Student: The target is a BED-type domain-containing protein from Arthropoda: MGRKKKKLSKPWCWYCNREFDDEQILIQHQKAKHFKCSICHKKLFTGPGLAIHCMQVHKETIDKVPHALPHRNSIDIEIYGIEGIPEQDLIQHEKQGSYNGNSDGNPHNTDSRTDKMAINY

The starting nanobody, numbered sequentially, is: QVQLVETGGGLVQPGGSLRLSCTASGFTFSSSVMTWYRQAPGKQRELVAVIGARIALTNYTDSVRGRFTISRDNTKNMVYLQMNSLKPEDTAVYYCNVFRSSSWGQGTQVTVSS

The two are predicted to dock like this:
Amino acid sequence: MGRKKKKLSKPWCWYCNREFDDEQILIQHQKAKHFKCSICHKKLFTGPGLAIHCMQVHKETIDKVPHALPHRNSIDIEIYGIEGIPEQDLIQHEKQGSYNGNSDGNPHNTDSRTDKMAINY
Amino acid sequence: QVQLVETGGGLVQPGGSLRLSCTASGFTFSSSVMTWYRQAPGKQRELVAVIGARIALTNYTDSVRGRFTISRDNTKNMVYLQMNSLKPEDTAVYYCNVFRSSSWGQGTQVTVSS
Repeated sequence: MGRKKKKLSKPWCWYCNREFDDEQILIQHQKAKHFKCSICHKKLFTGPGLAIHCMQVHKETIDKVPHALPHRNSIDIEIYGIEGIPEQDLIQHEKQGSYNGNSDGNPHNTDSRTDKMAINY
Repeated sequence: QVQLVETGGGLVQPGGSLRLSCTASGFTFSSSVMTWYRQAPGKQRELVAVIGARIALTNYTDSVRGRFTISRDNTKNMVYLQMNSLKPEDTAVYYCNVFRSSSWGQGTQVTVSS
């Protein structure tokens, strides 16, 4: 009991500052909003995954994560849910302590199942 | 400057196994997404496998899924490709790289032939 790190805030998206009720909802938000190929609409799991897909499938280079804040749009940084967020940005988010969430992250909106099966990069 | 050294290639019979190694330097390895590519004669270099840095996610091209395993050792700055159930179609020069690098090593030749 108490083996998990102390949690100071809700899971949140590094790219856009929105907060979510749990990390699985955050991950689905990132796939849909930030890691979706604009050409074929395939949803990838990370910024680098999106970039690799675009180059391999469409021969297109992307340099920035779509729909991200201007200072948080690097395609090179691996973010998956809350994992990979730079420490400075974690500290800044906690200091602001602000409510940045929207209601569009409904956790009961999934119709079938939310399995943790194989993850494609 | 990125430097990549691939080793472990060789001649094997169909159904055999090889383990490729990649030593990397010139960048912060532990925070970099790493890849394996291969190039057969007269063909374009193609992606084989990807491994994340901070997040242990992997992916593979369909022709090697279930047969090849990418792994990494951040304490040694090394990336590996375990290749099992090798087929003649896997014959190629294999290259590792770091995500978005345009620098390439010499690669390591894998030949699968009876």

Tutor: All structures and binding effects here are computed, not measured.

Student: What happens with binder Asn59 to Phe, in CDR2, where Asn lies against target Asn120 and Tyr121?

Tutor: It is predicted to stabilize the complex and becomes the running best. The pose shifts, and Phe59 meets Ile52 and Gln56 on a target helix. The ring probably covers that partly nonpolar surface better than a small amide could.

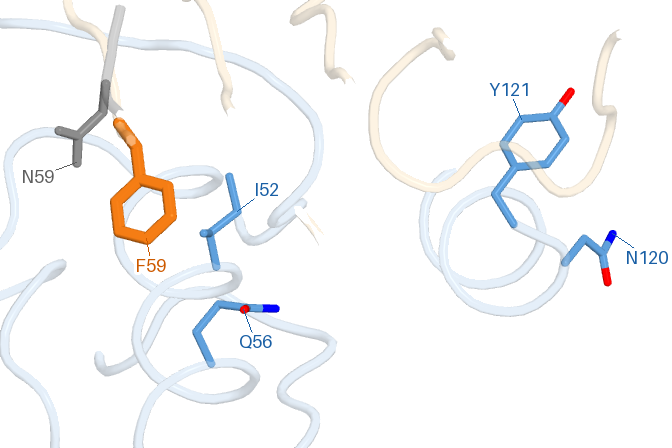
Binder Asn59 to Phe near target Ile52, Gln56, Asn120 and Tyr121, with the old side chain gray, the new one orange and target residues blue. In every panel, a dashed line is a polar contact in that particular model; the text goes by what most predictions agree on, which may be fewer bonds.

Student: In CDR3, binder Phe99 touches target Pro48, Ile52 and Asp76. What about Phe99 to Arg?

Tutor: The prediction is a strongly destabilized complex. Arg99 keeps Ile52 and forms a salt bridge with Asp76, but loses Pro48. The pose moves, and binder Arg100 loses its salt bridge to target Asp63. A new charge pair seems poor compensation for the ring's nonpolar contact.

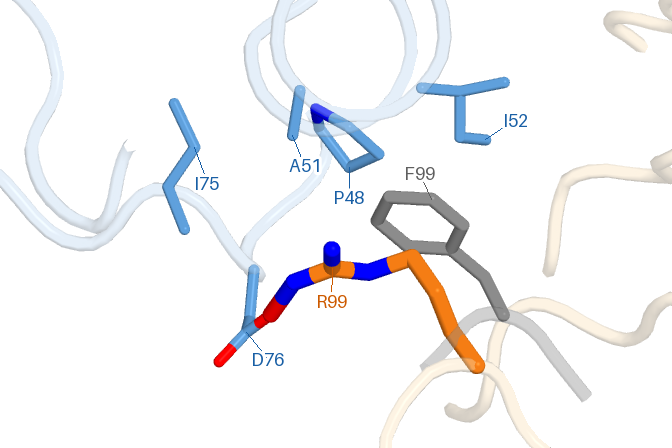
Binder Phe99 to Arg, with target Pro48, Ile52 and Asp76.

Student: And binder Ala56 to Val with Arg100 to Ser? Ala56 has no steady partner, while Arg100 touches target Ile75 and forms salt bridges with Asp63 and Asp76.

Tutor: Together they are predicted to stabilize the complex, so both enter the running best. Val56 rests against target Lys116 and makes a backbone-to-backbone hydrogen bond with Met117. Ser100 hydrogen-bonds to Asp76 through its backbone and side chain, and binder Val33 pairs backbones with Asp76 too. Close hydrogen bonding may outweigh the lost salt bridges, though neither substitution can be credited alone.

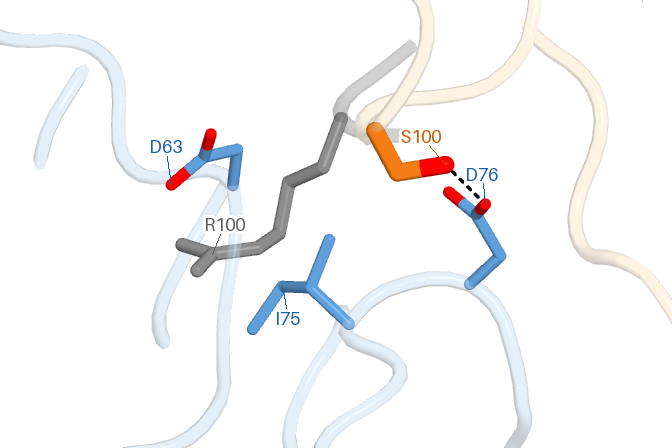
Binder Arg100 to Ser, overlaid in the new pose, with target Asp63, Ile75 and Asp76.

Student: Binder Val98 also sits against target Asp76. Does Val98 to Arg suit that neighbor?

Tutor: It is predicted to destabilize the complex severely. Despite its opposite charge, Arg98 only grazes Asp76. Binder Phe99 also loses its contact with target Pro48 and its backbone hydrogen bond to Asp76, suggesting that the long side chain unsettles CDR3.

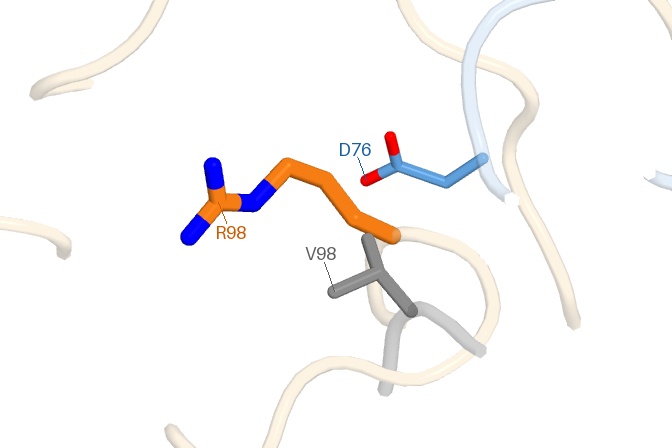
Binder Val98 to Arg, beside target Asp76.

Student: What of binder Val56 to Ile with Ser100 to Asn? Val56 holds target Lys116 and Met117, and Ser100 hydrogen-bonds to Asp76.

Tutor: This design is predicted to destabilize the complex. Ile56 has no lasting target contact. Asn100 still hydrogen-bonds to Asp76, but the backbone bonds to that residue from binder positions 100 and 33 disappear. Either larger side chain might spoil a close fit.

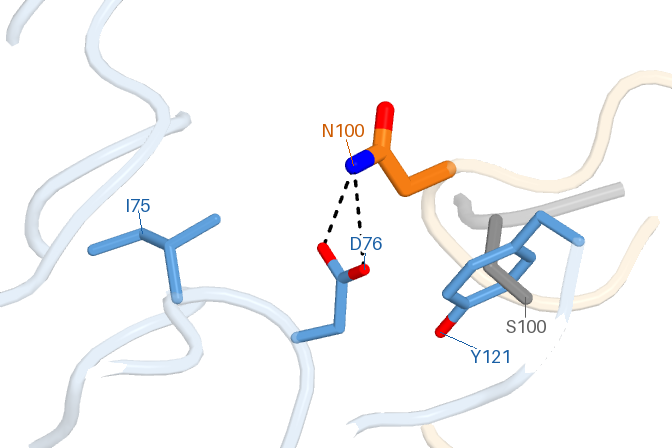
Binder Ser100 to Asn, overlaid in the new pose, with target Ile75, Asp76 and Tyr121.

Student: In CDR2, binder Arg54 bonds to target Glu78 through its backbone, and Ile55 touches Glu78, Met117 and Ile119. How do Arg54 to His and Ile55 to Lys fare?

Tutor: The pair comes out as destabilizing in the prediction. His54 hydrogen-bonds to the Glu78 backbone and contacts target Glu83, but Lys55 merely brushes Met117. Losing the nonpolar packing at position 55 is a plausible cause, although His54 may share the blame.

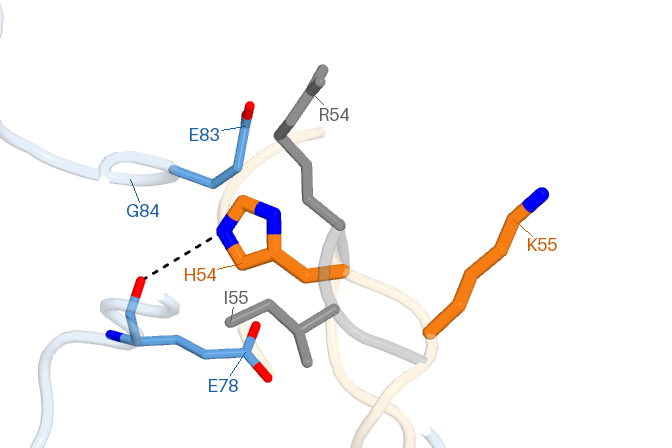
Binder Arg54 to His and Ile55 to Lys, overlaid in the new pose, with target Glu78, Glu83 and Gly84.

Student: Suppose binder Leu57 to Phe comes with Phe99 to Leu. Leu57 leans on target Tyr121, while Phe99 now covers Pro48, Ala51, Ile52 and Met55, with its backbone bonded to Asp76.

Tutor: The complex is predicted to be destabilized. Phe57 keeps Tyr121 and reaches Ile52, which binder Phe59 stops touching. Leu99 retains the backbone bond but gives up Ala51 and Met55. Thinner coverage of the helix could explain the result, but the two effects are entangled.

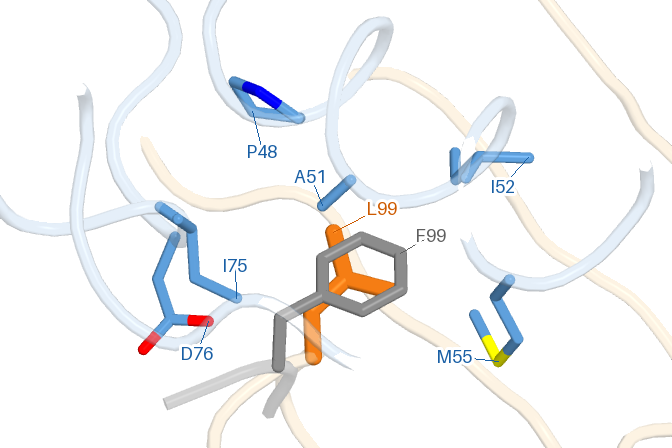
Binder Phe99 to Leu, with target Pro48, Ala51, Ile52 and Met55.

Student: What about binder Leu57 to Trp alone, again replacing the side chain that touches target Tyr121?

Tutor: Predicted stability is essentially unchanged, and the running best keeps Leu57. Trp57 leaves Tyr121 for target Pro48 and Gly49 and hydrogen-bonds to Glu78. Meanwhile, binder Val33 loses its backbone bond to target Asp76, so gains and losses may cancel.

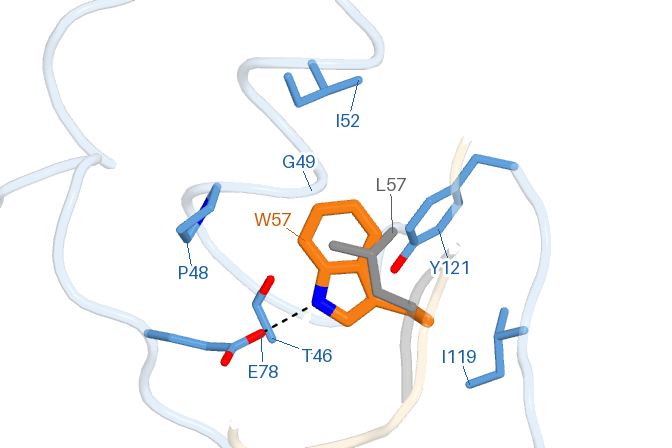
Binder Leu57 to Trp, overlaid in the new pose, with target Pro48, Gly49, Glu78 and Tyr121.

Student: Binder Gly52 scarcely contacts target Glu78, and Ser100 hydrogen-bonds to Asp76. What follows from Gly52 to Tyr with Ser100 to Lys?

Tutor: A large destabilization is predicted. Tyr52 lies against target Thr46 and Glu78, and Lys100 forms a salt bridge with Asp76. However, the pose shifts, and binder positions 33 and 100 lose their backbone bonds to Asp76. Added bulk at either site could be displacing the loops.

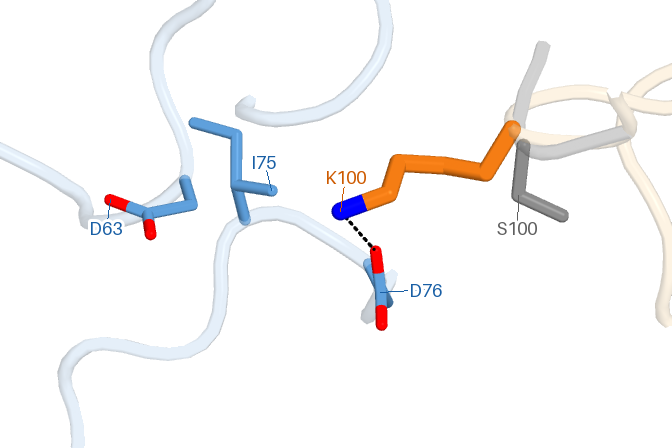
Binder Ser100 to Lys, overlaid in the new pose, with target Asp63, Ile75 and Asp76.

Student: And binder Leu57 to Asp, at the position next to target Tyr121?

Tutor: That is predicted to destabilize the complex sharply. Asp57 finds no stable partner, and binder Ile55 loses target Ile119. Trp also left Tyr121 without a net cost, so the likelier problem is replacing a hydrophobic side chain with a negative charge near target Glu78.

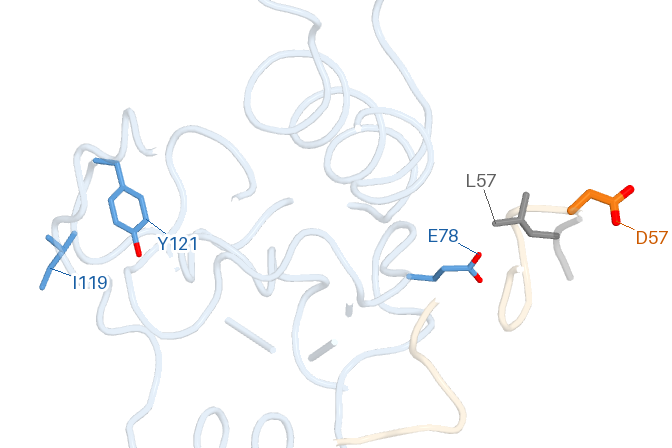
Binder Leu57 to Asp, with target Glu78, Ile119 and Tyr121.

Student: How does binder Phe99 to Asp do, where the ring spans target Pro48, Ala51, Ile52 and Met55?

Tutor: It is predicted to be heavily destabilizing. No reliable binding arrangement emerges, so I cannot describe new contacts. Presumably a carboxylate is ill suited to a nonpolar patch bordered by the target's own acidic Asp76.

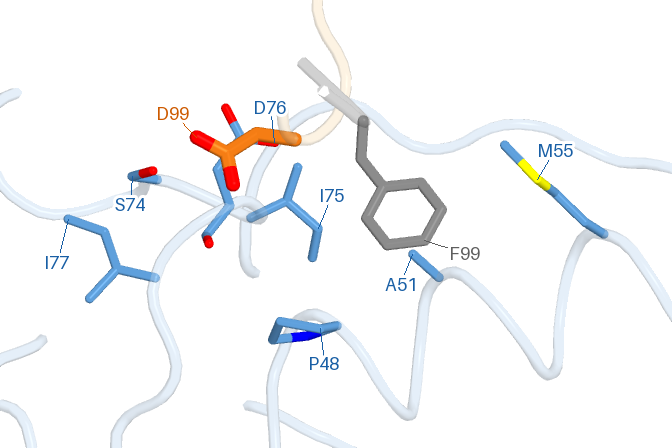
Binder Phe99 to Asp, laid onto the earlier pose, with target Pro48, Ala51, Met55 and Asp76.

Student: Consider binder Ala53 to Val with Phe99 to Ile. The Ala53 backbone bonds to target Glu78, and Phe99 covers that same helix patch.

Tutor: These substitutions are predicted to destabilize the complex. Val53 keeps its bond and adds contact with Glu78. Ile99 holds target Pro48 and Ile52 and reaches Ile75, but misses Ala51 and Met55, as Leu did. That again suggests the ring matters, though Val53 could contribute.

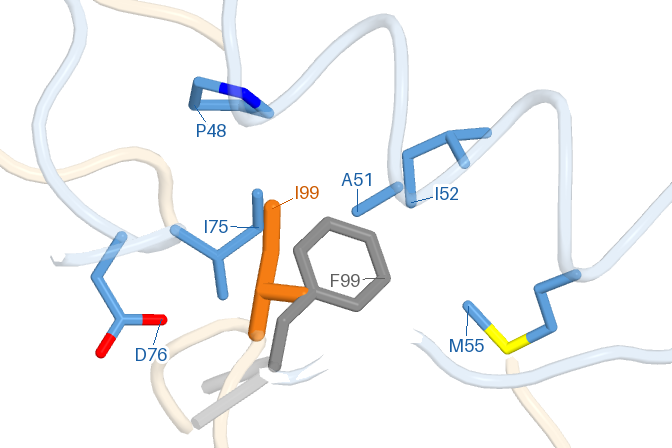
Binder Phe99 to Ile, with target Pro48, Ala51, Ile52, Met55 and Ile75.

Student: What does binder Ser100 to Lys do by itself, in place of serine's hydrogen bonds to target Asp76?

Tutor: Even alone, it is predicted to destabilize the complex greatly. Lys100 touches Asp76 with neither a salt bridge nor a hydrogen bond, and binder Val33 loses its backbone pairing there. The earlier setback therefore need not have depended on Tyr52. A small hydrogen-bonding residue appears to fit best.

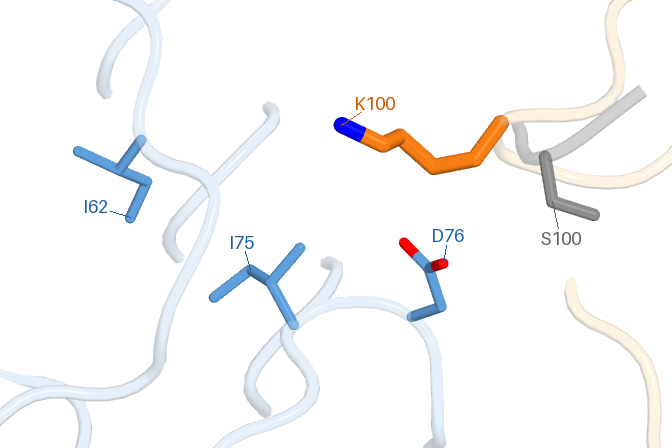
Binder Ser100 to Lys, overlaid in the new pose, with target Ile62, Ile75 and Asp76.

Student: And binder Phe99 to Tyr, adding a hydroxyl to the ring that contacts target Pro48, Ala51, Ile52 and Met55?

Tutor: The modelled complex is markedly destabilized. Tyr99 keeps Ala51 and Ile52, but loses Pro48, Met55 and the backbone bond to target Asp76. Being aromatic is evidently not enough: the hydroxyl may lack room or a partner, forcing the ring out of place.

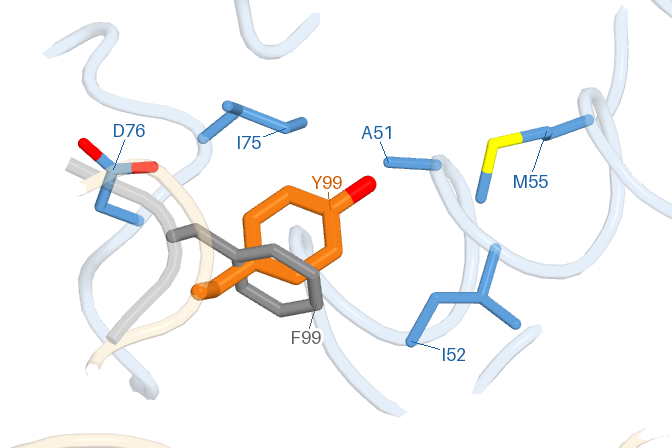
Binder Phe99 to Tyr, overlaid in the new pose, with target Ala51, Ile52, Met55 and Asp76.

Student: Binder Ile55 nestles against target Glu78, Met117 and Ile119. What about Ile55 to Leu?

Tutor: This is predicted to stabilize the complex and joins the running best. Leu55 gives up Ile119 but keeps the other contacts and adds a backbone hydrogen bond to Glu78. Binder Val56 also gains a backbone pairing with Ile119. Moving the branch away from the main chain may let CDR2 settle while keeping the position nonpolar.

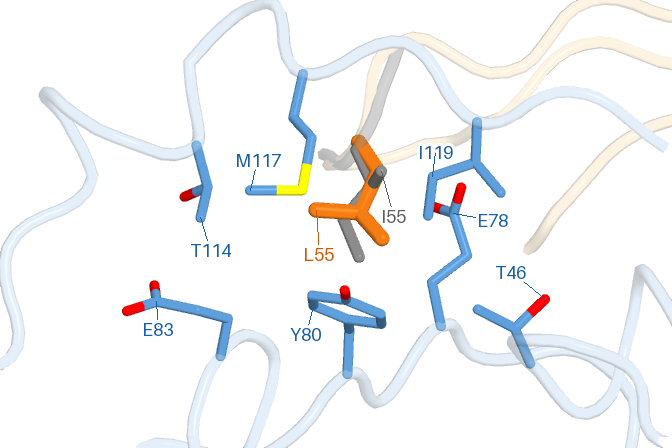
Binder Ile55 to Leu, with target Glu78, Met117 and Ile119.

Student: With Leu55 in place, what about binder Phe99 to Leu alone? The ring still covers target Pro48, Ala51, Ile52 and Met55.

Tutor: The prediction is that it destabilizes the complex. Leu99 retains only Pro48 and the backbone bond to target Asp76, while binder Val56 loses its hold on target Lys116 and Ile119. With the substitution isolated, leucine looks too small to replace the ring.

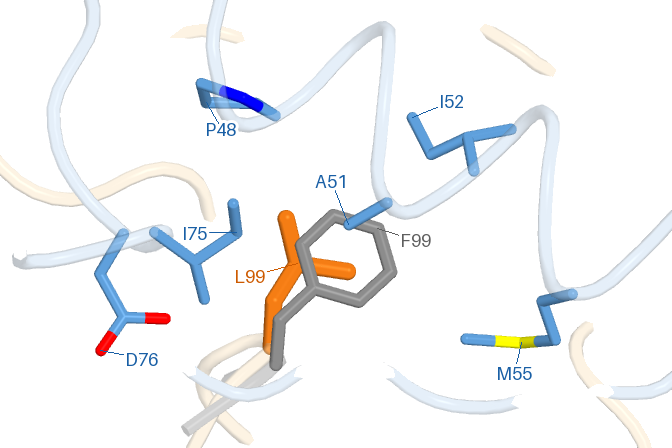
Binder Phe99 to Leu, with target Pro48, Ala51, Ile52, Met55 and Asp76.

Student: And binder Phe59 to Gln, where Phe rests on target Ile52 and Gln56?

Tutor: It is predicted to destabilize the complex substantially. Gln59 makes only glancing contact with target Gly49. The pose shifts, separating binder Val33 from target Asp76 and binder Tyr37 from target Met55. Like the original Asn, this amide seems unable to anchor the binder on the helix.

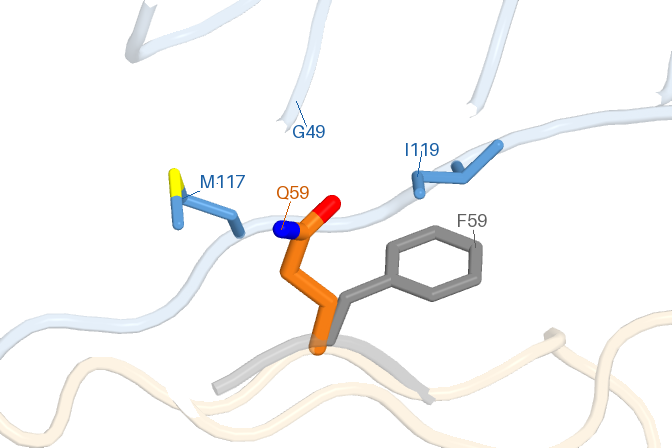
Binder Phe59 to Gln, overlaid in the new pose, with target Gly49, Met117 and Ile119.

Student: Which design is best overall?

Tutor: The one carrying Ile55 to Leu, Ala56 to Val, Asn59 to Phe and Arg100 to Ser. It is predicted to form a far more stable complex than the starting nanobody, with a confidently modelled interface. Its sequence is: QVQLVETGGGLVQPGGSLRLSCTASGFTFSSSVMTWYRQAPGKQRELVAVIGARLVLTFYTDSVRGRFTISRDNTKNMVYLQMNSLKPEDTAVYYCNVFSSSSWGQGTQVTVSS

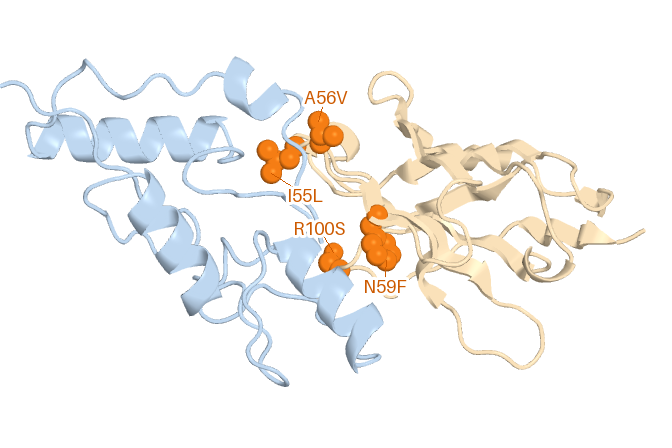
The whole final complex, with the target pale blue, the binder pale orange and side chains that differ from the start as orange spheres.

Student: So what does this target want from a binder?

Tutor: The predictions favor nonpolar coverage of the target helix from Pro48 to Gln56. Binder Phe99 and Phe59 supply it, supported by framework Tyr37 and Leu47. Phe outperforms every alternative tried at both positions.

At target Asp76, they favor compact residues and close hydrogen bonding, from binder Val33, Val98, Phe99 and Ser100. In CDR2, the backbones of binder Ala53, Arg54 and Leu55 bond to target Glu78, while Val56 pairs with the backbones of target Met117 and Ile119. Leu is preferred at binder position 55, and position 57 accepts a hydrophobic Leu or Trp.

They disfavor polar or charged side chains at binder positions 59 and 99, Asp at 57, and long basic residues at 98 and 100, even though the acidic target loop might seem to invite them.